The target is an AAA domain-containing protein from unclassified Deltaproteobacteria.

Target sequence: MLTKAYGYSEITRLREKVVKELREQNKKTLMVTSPRDGTGNTLLVSVLGYSAAYFSGMKVLLVDLNMRRPELHLPFGLQKEKGFTDILIDSLPWQDVVKTTGLEELEVITAGDPDQDLSFFLNRPILNEIVPELREKYDLVVFDTSPVLVKNRNNLDPIHLSNNCDMVIVVAQAKMTCRNDLKQTVSAIQEGGGQVRGVVYNKQFHRGVISTLKDR

Starting minibinder sequence: MSFIEKAKKLLKDFEKESEESKSNEEVGEDLEKKLDKLAKDLKKIGNETAFSIFDFFEKVLKDDIAKALKSNETFIQILKTMINMLKYALQ

Computed backbone of the complex, before any changes:
Amino acid sequence: MLTKAYGYSEITRLREKVVKELREQNKKTLMVTSPRDGTGNTLLVSVLGYSAAYFSGMKVLLVDLNMRRPELHLPFGLQKEKGFTDILIDSLPWQDVVKTTGLEELEVITAGDPDQDLSFFLNRPILNEIVPELREKYDLVVFDTSPVLVKNRNNLDPIHLSNNCDMVIVVAQAKMTCRNDLKQTVSAIQEGGGQVRGVVYNKQFHRGVISTLKDR
Amino acid sequence: MSFIEKAKKLLKDFEKESEESKSNEEVGEDLEKKLDKLAKDLKKIGNETAFSIFDFFEKVLKDDIAKALKSNETFIQILKTMINMLKYALQ
């Protein structure tokens, strides 16, 4: 049975599970990824972060690491620049690119300018350098990342990124994500050393399959 | 008028009503009635992702009222965030 991922009851259940895991094991960093595009990662990251900040009173940072299709600025009405690429390329302090959302406990680092050639910088251990400082400032850090099974040379590899994260959630969608893609995604992350702690399924109500997909 | 335009109008109406000599209870009740109307309009669109986002923020707004933690700025920021997320979900 697949459920909606973004409703109050569903996000509350996810938030409570995530918060419990983090607190019981002194964890703070969560990566959200998917097998392929179109599963709703960015919206899930946005709502989960908002829920944790508002209902759990956590200091939350959301970070857009999807250089392929960076959209985390959109749910909050923010500018994409300056952001993570400015840390990566220009060595700006991460504090200089943090943006507020109107909810005091919730802050965002947007992607920056991913249209630049990032190839020279993709293997820098930038998260190793800043994560300790993020753990000091925030109760929860959520990384929105690109899909695992879609190759892009100008992108931060989510398998590699997962090694800097305490837990990974994989987002899947019933009609777009086959079980084989999901298995390959989880296996690739785990073989790379990441800790997959759950899968979130999105369900679309059908009014007409083609019609519903086009409306999105 | 589009759904997003109706939602933005709700925000403007809330800003105007909060400047008047209405009690916090009256402002909250007016907001809830307007949210119910917006929910019906959104349900007609049939986008379940957007409706789920609306459901989430409706609970946030009602929780804020129930806890007596509200300020006009807090309600405005919650409504602005809801509108941005709905706009993203509906595109």

All structures and outcomes here come from computed predictions, not from measurements.

## Step 1: Position 44

Problem: Does changing the binder's lysine 44 to glutamine make predicted binding better or worse?

Solution: Neither; it is about the same. The position lies on helix 2, and neither side chain keeps a lasting contact with the target. The starting design remains the parent, the best design so far and the basis for the next step.

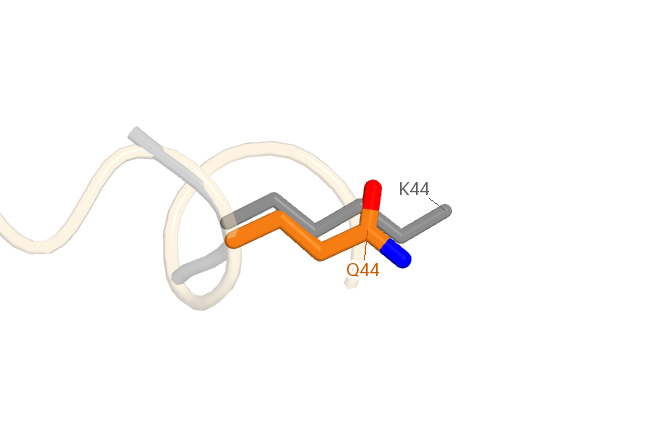
Lysine 44 (gray) to glutamine (orange), with no target residue, blue in other close-ups, near enough to draw. Throughout, dashed lines are the polar contacts of just the one model drawn; the text counts only contacts that most of the models share.

## Step 2: Positions 45 and 57

Problem: Do isoleucine 45 to valine and phenylalanine 57 to alanine together improve or worsen binding?

Solution: They worsen predicted binding greatly, so the parent stays. Position 45 on helix 2 has no stable contact either way. On helix 3, Phe57 rests against target Tyr50, a contact alanine loses. The binder's Thr49 and Asp63 also stop packing against target Tyr6 and Tyr54, respectively. The missing ring is the likelier cause, though this pair cannot establish that.

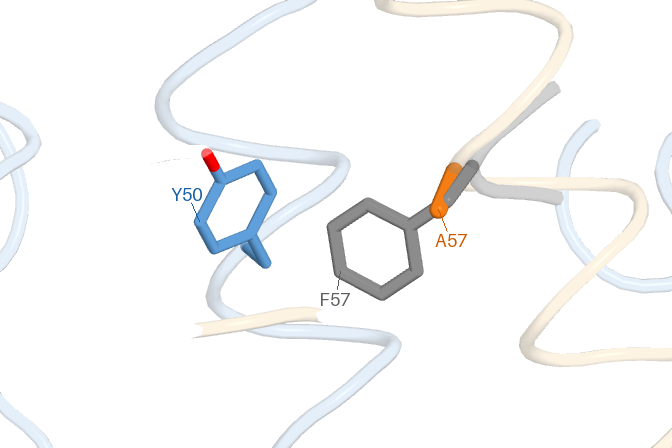
Phenylalanine 57 to alanine, beside target Tyr50.

## Step 3: Position 52

Problem: The serine 52 to glycine variant and the parent bind about equally. True or false?

Solution: False; the variant is predicted to bind better and becomes the parent. Ser52 on helix 3 lies against target Tyr6, whereas glycine only brushes the target from Lys4 to Tyr8. Nearby, binder Glu48 gains a hydrogen bond to target Thr3, binder Phe51 meets target Leu2, and binder Ile53 trades target Tyr6 for Val47. Removing the side chain may let the helix settle more closely against the target's N-terminal loop.

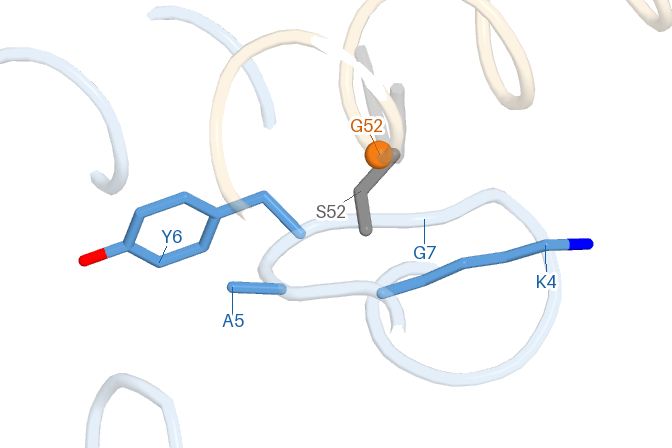
Serine 52 to glycine, with target Lys4, Ala5, Tyr6 and Gly7.

## Step 4: Positions 63 and 78

Problem: Do aspartate 63 to isoleucine and isoleucine 78 to phenylalanine leave binding better or worse?

Solution: Neither; modelled binding is about equal, and the parent is kept. On helix 3, position 63 gives up its hydrogen bond and packing with target Tyr54 for a nonpolar contact with target Tyr8, perhaps an even trade. On helix 4, Phe78 only grazes target Tyr50, so the larger ring makes no closer contact than isoleucine does.

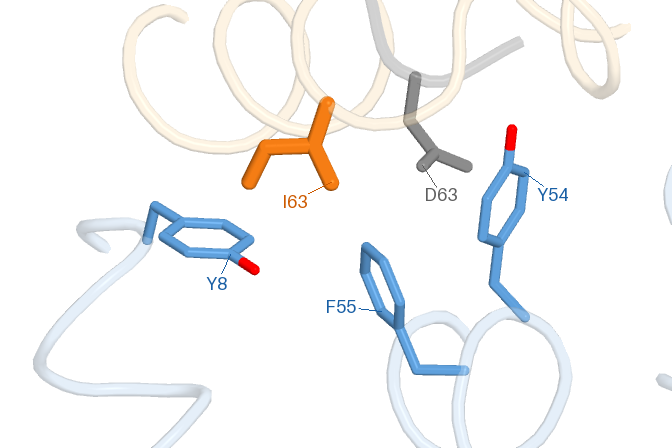
Aspartate 63 to isoleucine, with target Tyr8, Tyr54 and Phe55.

## Step 5: Positions 14, 48 and 84

Problem: How do phenylalanine 14 to tyrosine, glutamate 48 to aspartate and asparagine 84 to serine alter recognition of the target?

Solution: Predicted recognition is essentially unchanged, and none is carried forward. Position 14 on helix 1 is off the interface. Asp48 on helix 3 still hydrogen bonds to target Thr3 but lets go of target Leu2 and Ala5. Ser84 on helix 4 keeps target Phe76 while losing Pro75. The shorter side chains apparently preserve enough contact.

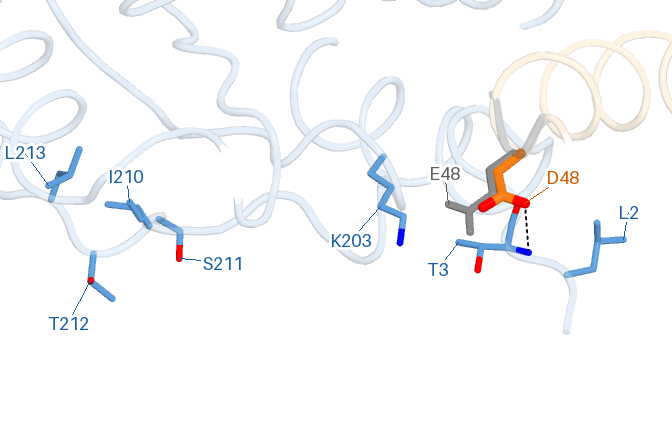
Glutamate 48 to aspartate, with nearby target residues including Leu2, Thr3 and Lys203.

## Step 6: Positions 60 and 63

Problem: Does pairing valine 60 to arginine with aspartate 63 to asparagine favor or disfavor binding?

Solution: It disfavors predicted binding, so both are dropped. Val60 on helix 3 nestles among target Tyr50, Tyr54 and Phe55. Arginine loses the first of these, and Asn63 loses aspartate's hydrogen bond and packing with target Tyr54. A long, charged side chain plausibly suits this aromatic patch less than compact valine does, but either substitution could be responsible.

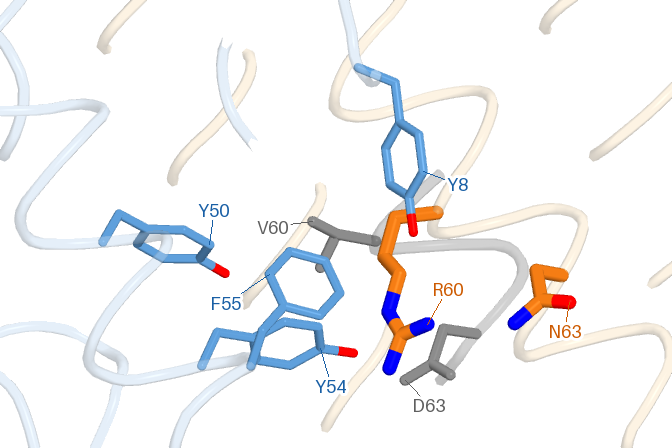
Valine 60 to arginine and aspartate 63 to asparagine, with target Tyr8, Tyr50, Tyr54 and Phe55.

## Step 7: Position 59

Problem: Would the lysine 59 to histidine variant bind better or worse than the parent?

Solution: Neither; predicted binding is about the same, and the parent stands. Both side chains lean on target Tyr8 from helix 3, suggesting that a histidine ring can stand in for lysine's hydrocarbon stem.

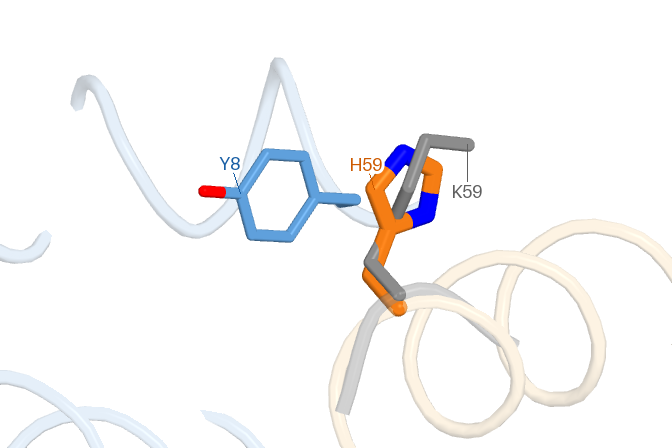
Lysine 59 to histidine, next to target Tyr8.

## Step 8: Positions 10 and 78

Problem: Do leucine 10 to methionine and isoleucine 78 to methionine improve or worsen binding?

Solution: They improve predicted binding, and both enter the parent. Position 10 on helix 1 has no lasting target contact before or after. Ile78 only skims target Tyr50 and Tyr54, while Met78 settles against the latter. That tyrosine also switches its packing and hydrogen bonding from binder Asp63 to Asp64. Methionine's flexible reach may explain the gain, although an indirect effect of Met10 remains possible.

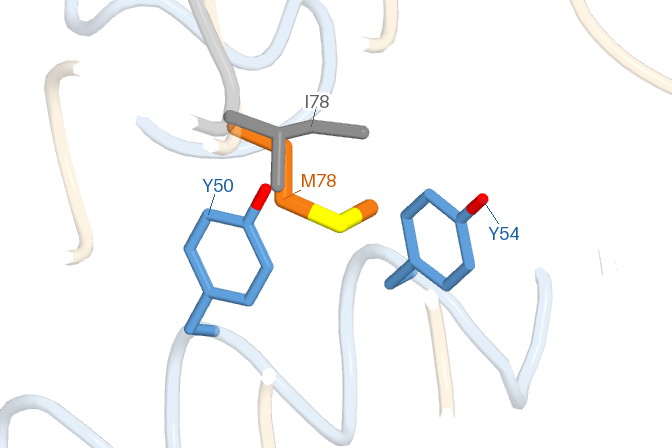
Isoleucine 78 to methionine, with target Tyr50 and Tyr54.

## Step 9: Position 64

Problem: Changing aspartate 64 to glutamate leaves binding about equal. True or false?

Solution: True, according to the prediction, so the parent is unchanged. Asp64 on helix 3 both touches and hydrogen bonds to target Tyr54. Glutamate keeps a hydrogen bond and exchanges the packing for a bond through its backbone. Either acidic side chain seems able to serve this tyrosine.

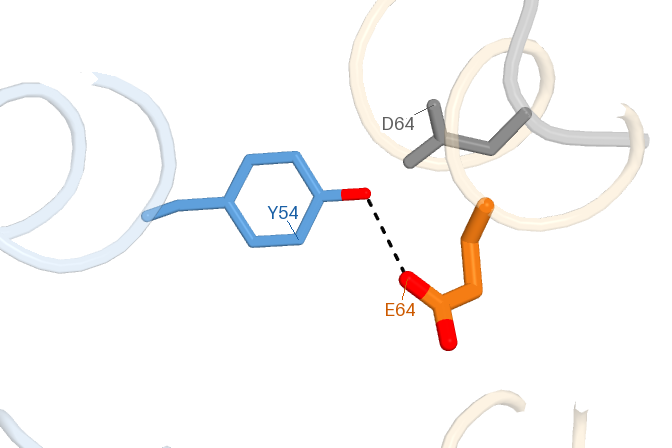
Aspartate 64 to glutamate, beside target Tyr54.

## Step 10: Position 43

Problem: Does lysine 43 to alanine leave binding better or worse than the parent's?

Solution: Predicted binding is worse, and lysine stays. Both residues make only glancing contact with target Leu2 from helix 2. Elsewhere, binder Val60 and Met85 lose target Tyr8 and Val47, respectively, while binder Phe56 gains target Tyr50. These scattered shifts do not clearly explain the drop.

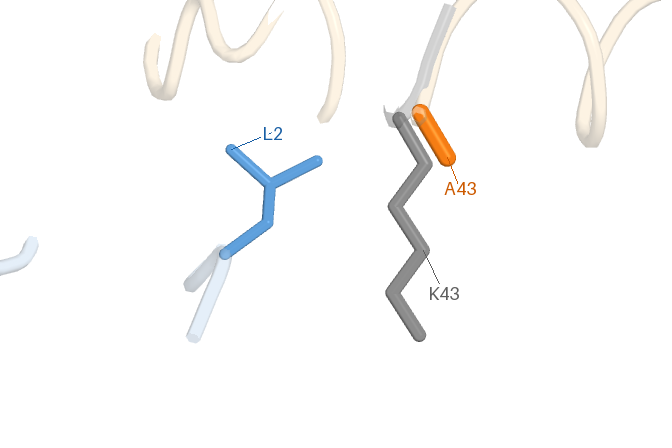
Lysine 43 to alanine, near target Leu2.

## Step 11: Positions 59 and 78

Problem: How do lysine 59 to histidine and methionine 78 to isoleucine alter recognition?

Solution: Modelled recognition hardly changes, so the parent is retained. His59 keeps the contact with target Tyr8 and removes a positive charge close to target Lys4, while Ile78 gives up the packing against target Tyr54. Relief of repulsion may offset lost packing, or Met78 may matter less than step 8 suggests.

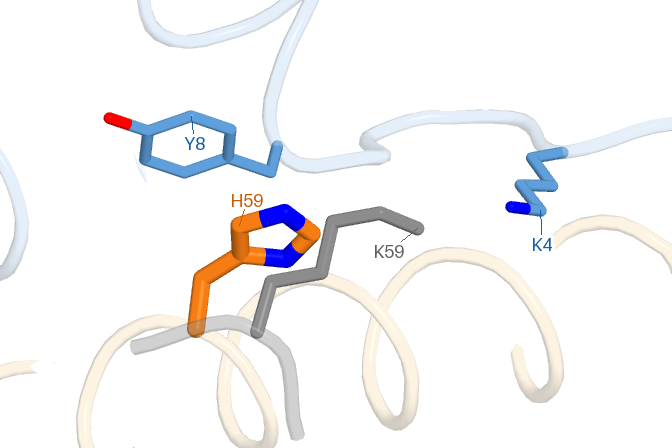
Lysine 59 to histidine, with target Lys4 and Tyr8.

## Step 12: Position 77

Problem: Does glutamine 77 to isoleucine favor or disfavor binding?

Solution: It is predicted to do neither and is not kept. Both side chains on helix 4 rest against Gly102 in a target loop. Glycine offers only backbone, so a more hydrophobic partner probably has little extra surface to bury.

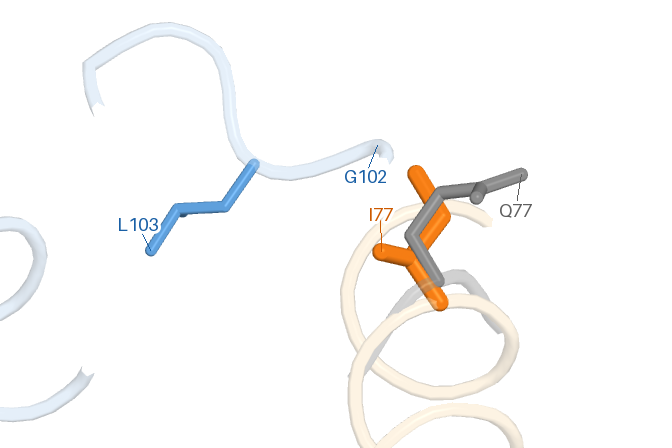
Glutamine 77 to isoleucine, with target Gly102 and Leu103.

## Step 13: Positions 57, 64 and 88

Problem: Do phenylalanine 57 to methionine, aspartate 64 to asparagine and tyrosine 88 to tryptophan improve or worsen binding?

Solution: They worsen predicted binding sharply, and all are discarded. Met57 still reaches target Tyr50, but without an aromatic ring. Asn64 hydrogen bonds to target Tyr54 but no longer packs against it. On helix 4, Trp88 retains most of tyrosine's neighbors yet loses target Leu43 and the hydrogen bond to target Glu71, which tyrosine's hydroxyl is well suited to make. Any of the three could contribute.

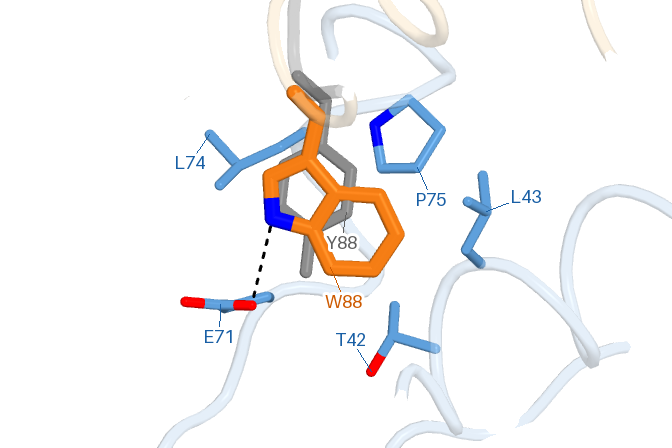
Tyrosine 88 to tryptophan, among target Thr42, Leu43, Glu71, Leu74 and Pro75.

## Step 14: Position 57

Problem: The phenylalanine 57 to leucine variant binds about as well as the parent. True or false?

Solution: False; it is predicted to bind far worse, so Phe57 stays. Leucine still touches target Tyr50, but binder Asp64 loses its hold on target Tyr54 and binder Val60 leaves target Tyr8. This step isolates position 57 and agrees with the variants carrying alanine or methionine there. Hydrophobicity alone seems insufficient: the flat ring may fit the target's tyrosine better, or help hold helix 3 in place.

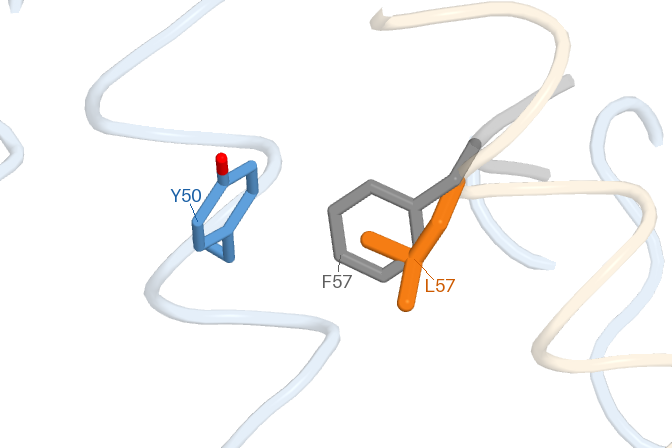
Phenylalanine 57 to leucine, beside target Tyr50.

## Step 15: Positions 53, 59 and 64

Problem: Do isoleucine 53 to valine, lysine 59 to histidine and aspartate 64 to glutamate leave binding better or worse?

Solution: Predicted binding is better, and all three helix 3 substitutions join the parent. The smaller Val53 keeps target Leu43 but releases Val47. His59 stays on target Tyr8 without placing a like charge by target Lys4. Glu64 hydrogen bonds to target Tyr54, as binder Asp63 now does again, and binder Phe56 and Val60 regain target Tyr50.

His59 and Glu64 each look neutral alone in steps 7 and 9. The gain may therefore come from valine easing the fit or from the combination, since Val53 is never tested by itself.

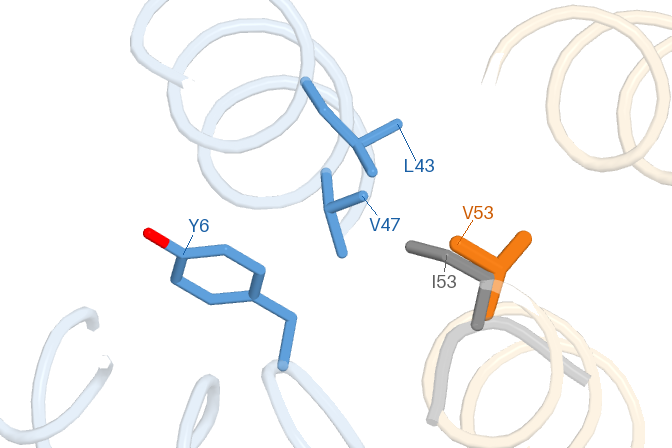
Isoleucine 53 to valine, with target Tyr6, Leu43 and Val47.

## Step 16: Positions 9 and 84

Problem: How do lysine 9 to glutamine and asparagine 84 to serine alter recognition?

Solution: Computed recognition is about the same, and neither is adopted. Position 9 on helix 1 stays clear of the interface. Ser84 again keeps target Phe76 and loses Pro75, but a new backbone hydrogen bond between that proline and binder Met85 may compensate.

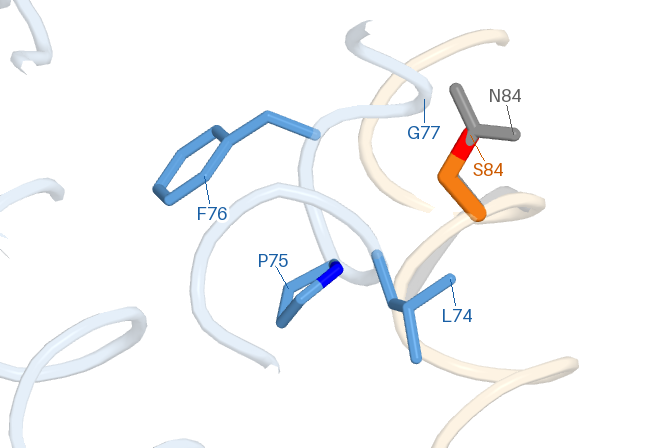
Asparagine 84 to serine, with target Leu74, Pro75, Phe76 and Gly77.

## What the predictions favor

The best design is the one from step 15, predicted to bind far better than the start. Its new residues are Met10, Gly52, Val53, His59, Glu64 and Met78.

Final sequence: MSFIEKAKKMLKDFEKESEESKSNEEVGEDLEKKLDKLAKDLKKIGNETAFGVFDFFEHVLKDEIAKALKSNETFIQMLKTMINMLKYALQ

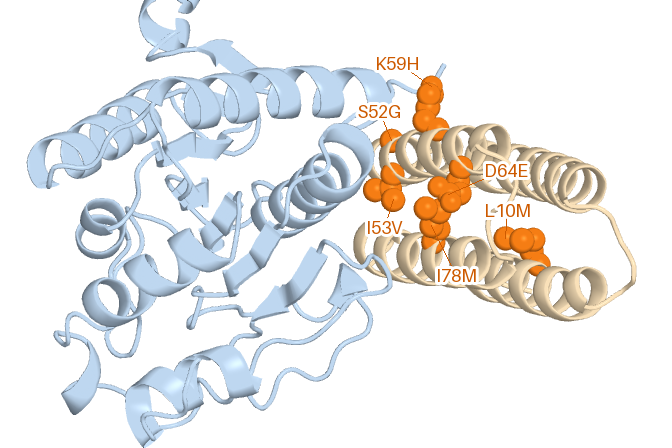
The final complex, with the target pale blue, the binder pale orange and side chains that differ from the start as orange spheres.

Helices 3 and 4 carry the interface. On helix 3, the predictions favor aromatic Phe56 and Phe57 and compact, nonpolar Val60 against the target patch formed by Tyr8, Tyr50, Tyr54 and Phe55. Glycine suits position 52, next to the target's N-terminal loop. Val53, His59 and Glu64 are favored as a set, with the acidic residues at 63 and 64 hydrogen bonding to target Tyr54.

On helix 4, flexible Met78, favored together with Met10, reaches that same tyrosine. The binder's Thr81, Asn84 and Met85 cover the surface around target Phe76, and its Tyr88 adds both packing and a hydrogen bond to target Glu71. Binder positions 77 and 84 tolerate the alternatives tried.

Above all, the predictions argue against replacing Phe57 with a nonaromatic side chain. They also disfavor alanine at 43 and, on the weaker evidence of combined substitutions, arginine at 60, asparagine at 63 or 64, and tryptophan at 88.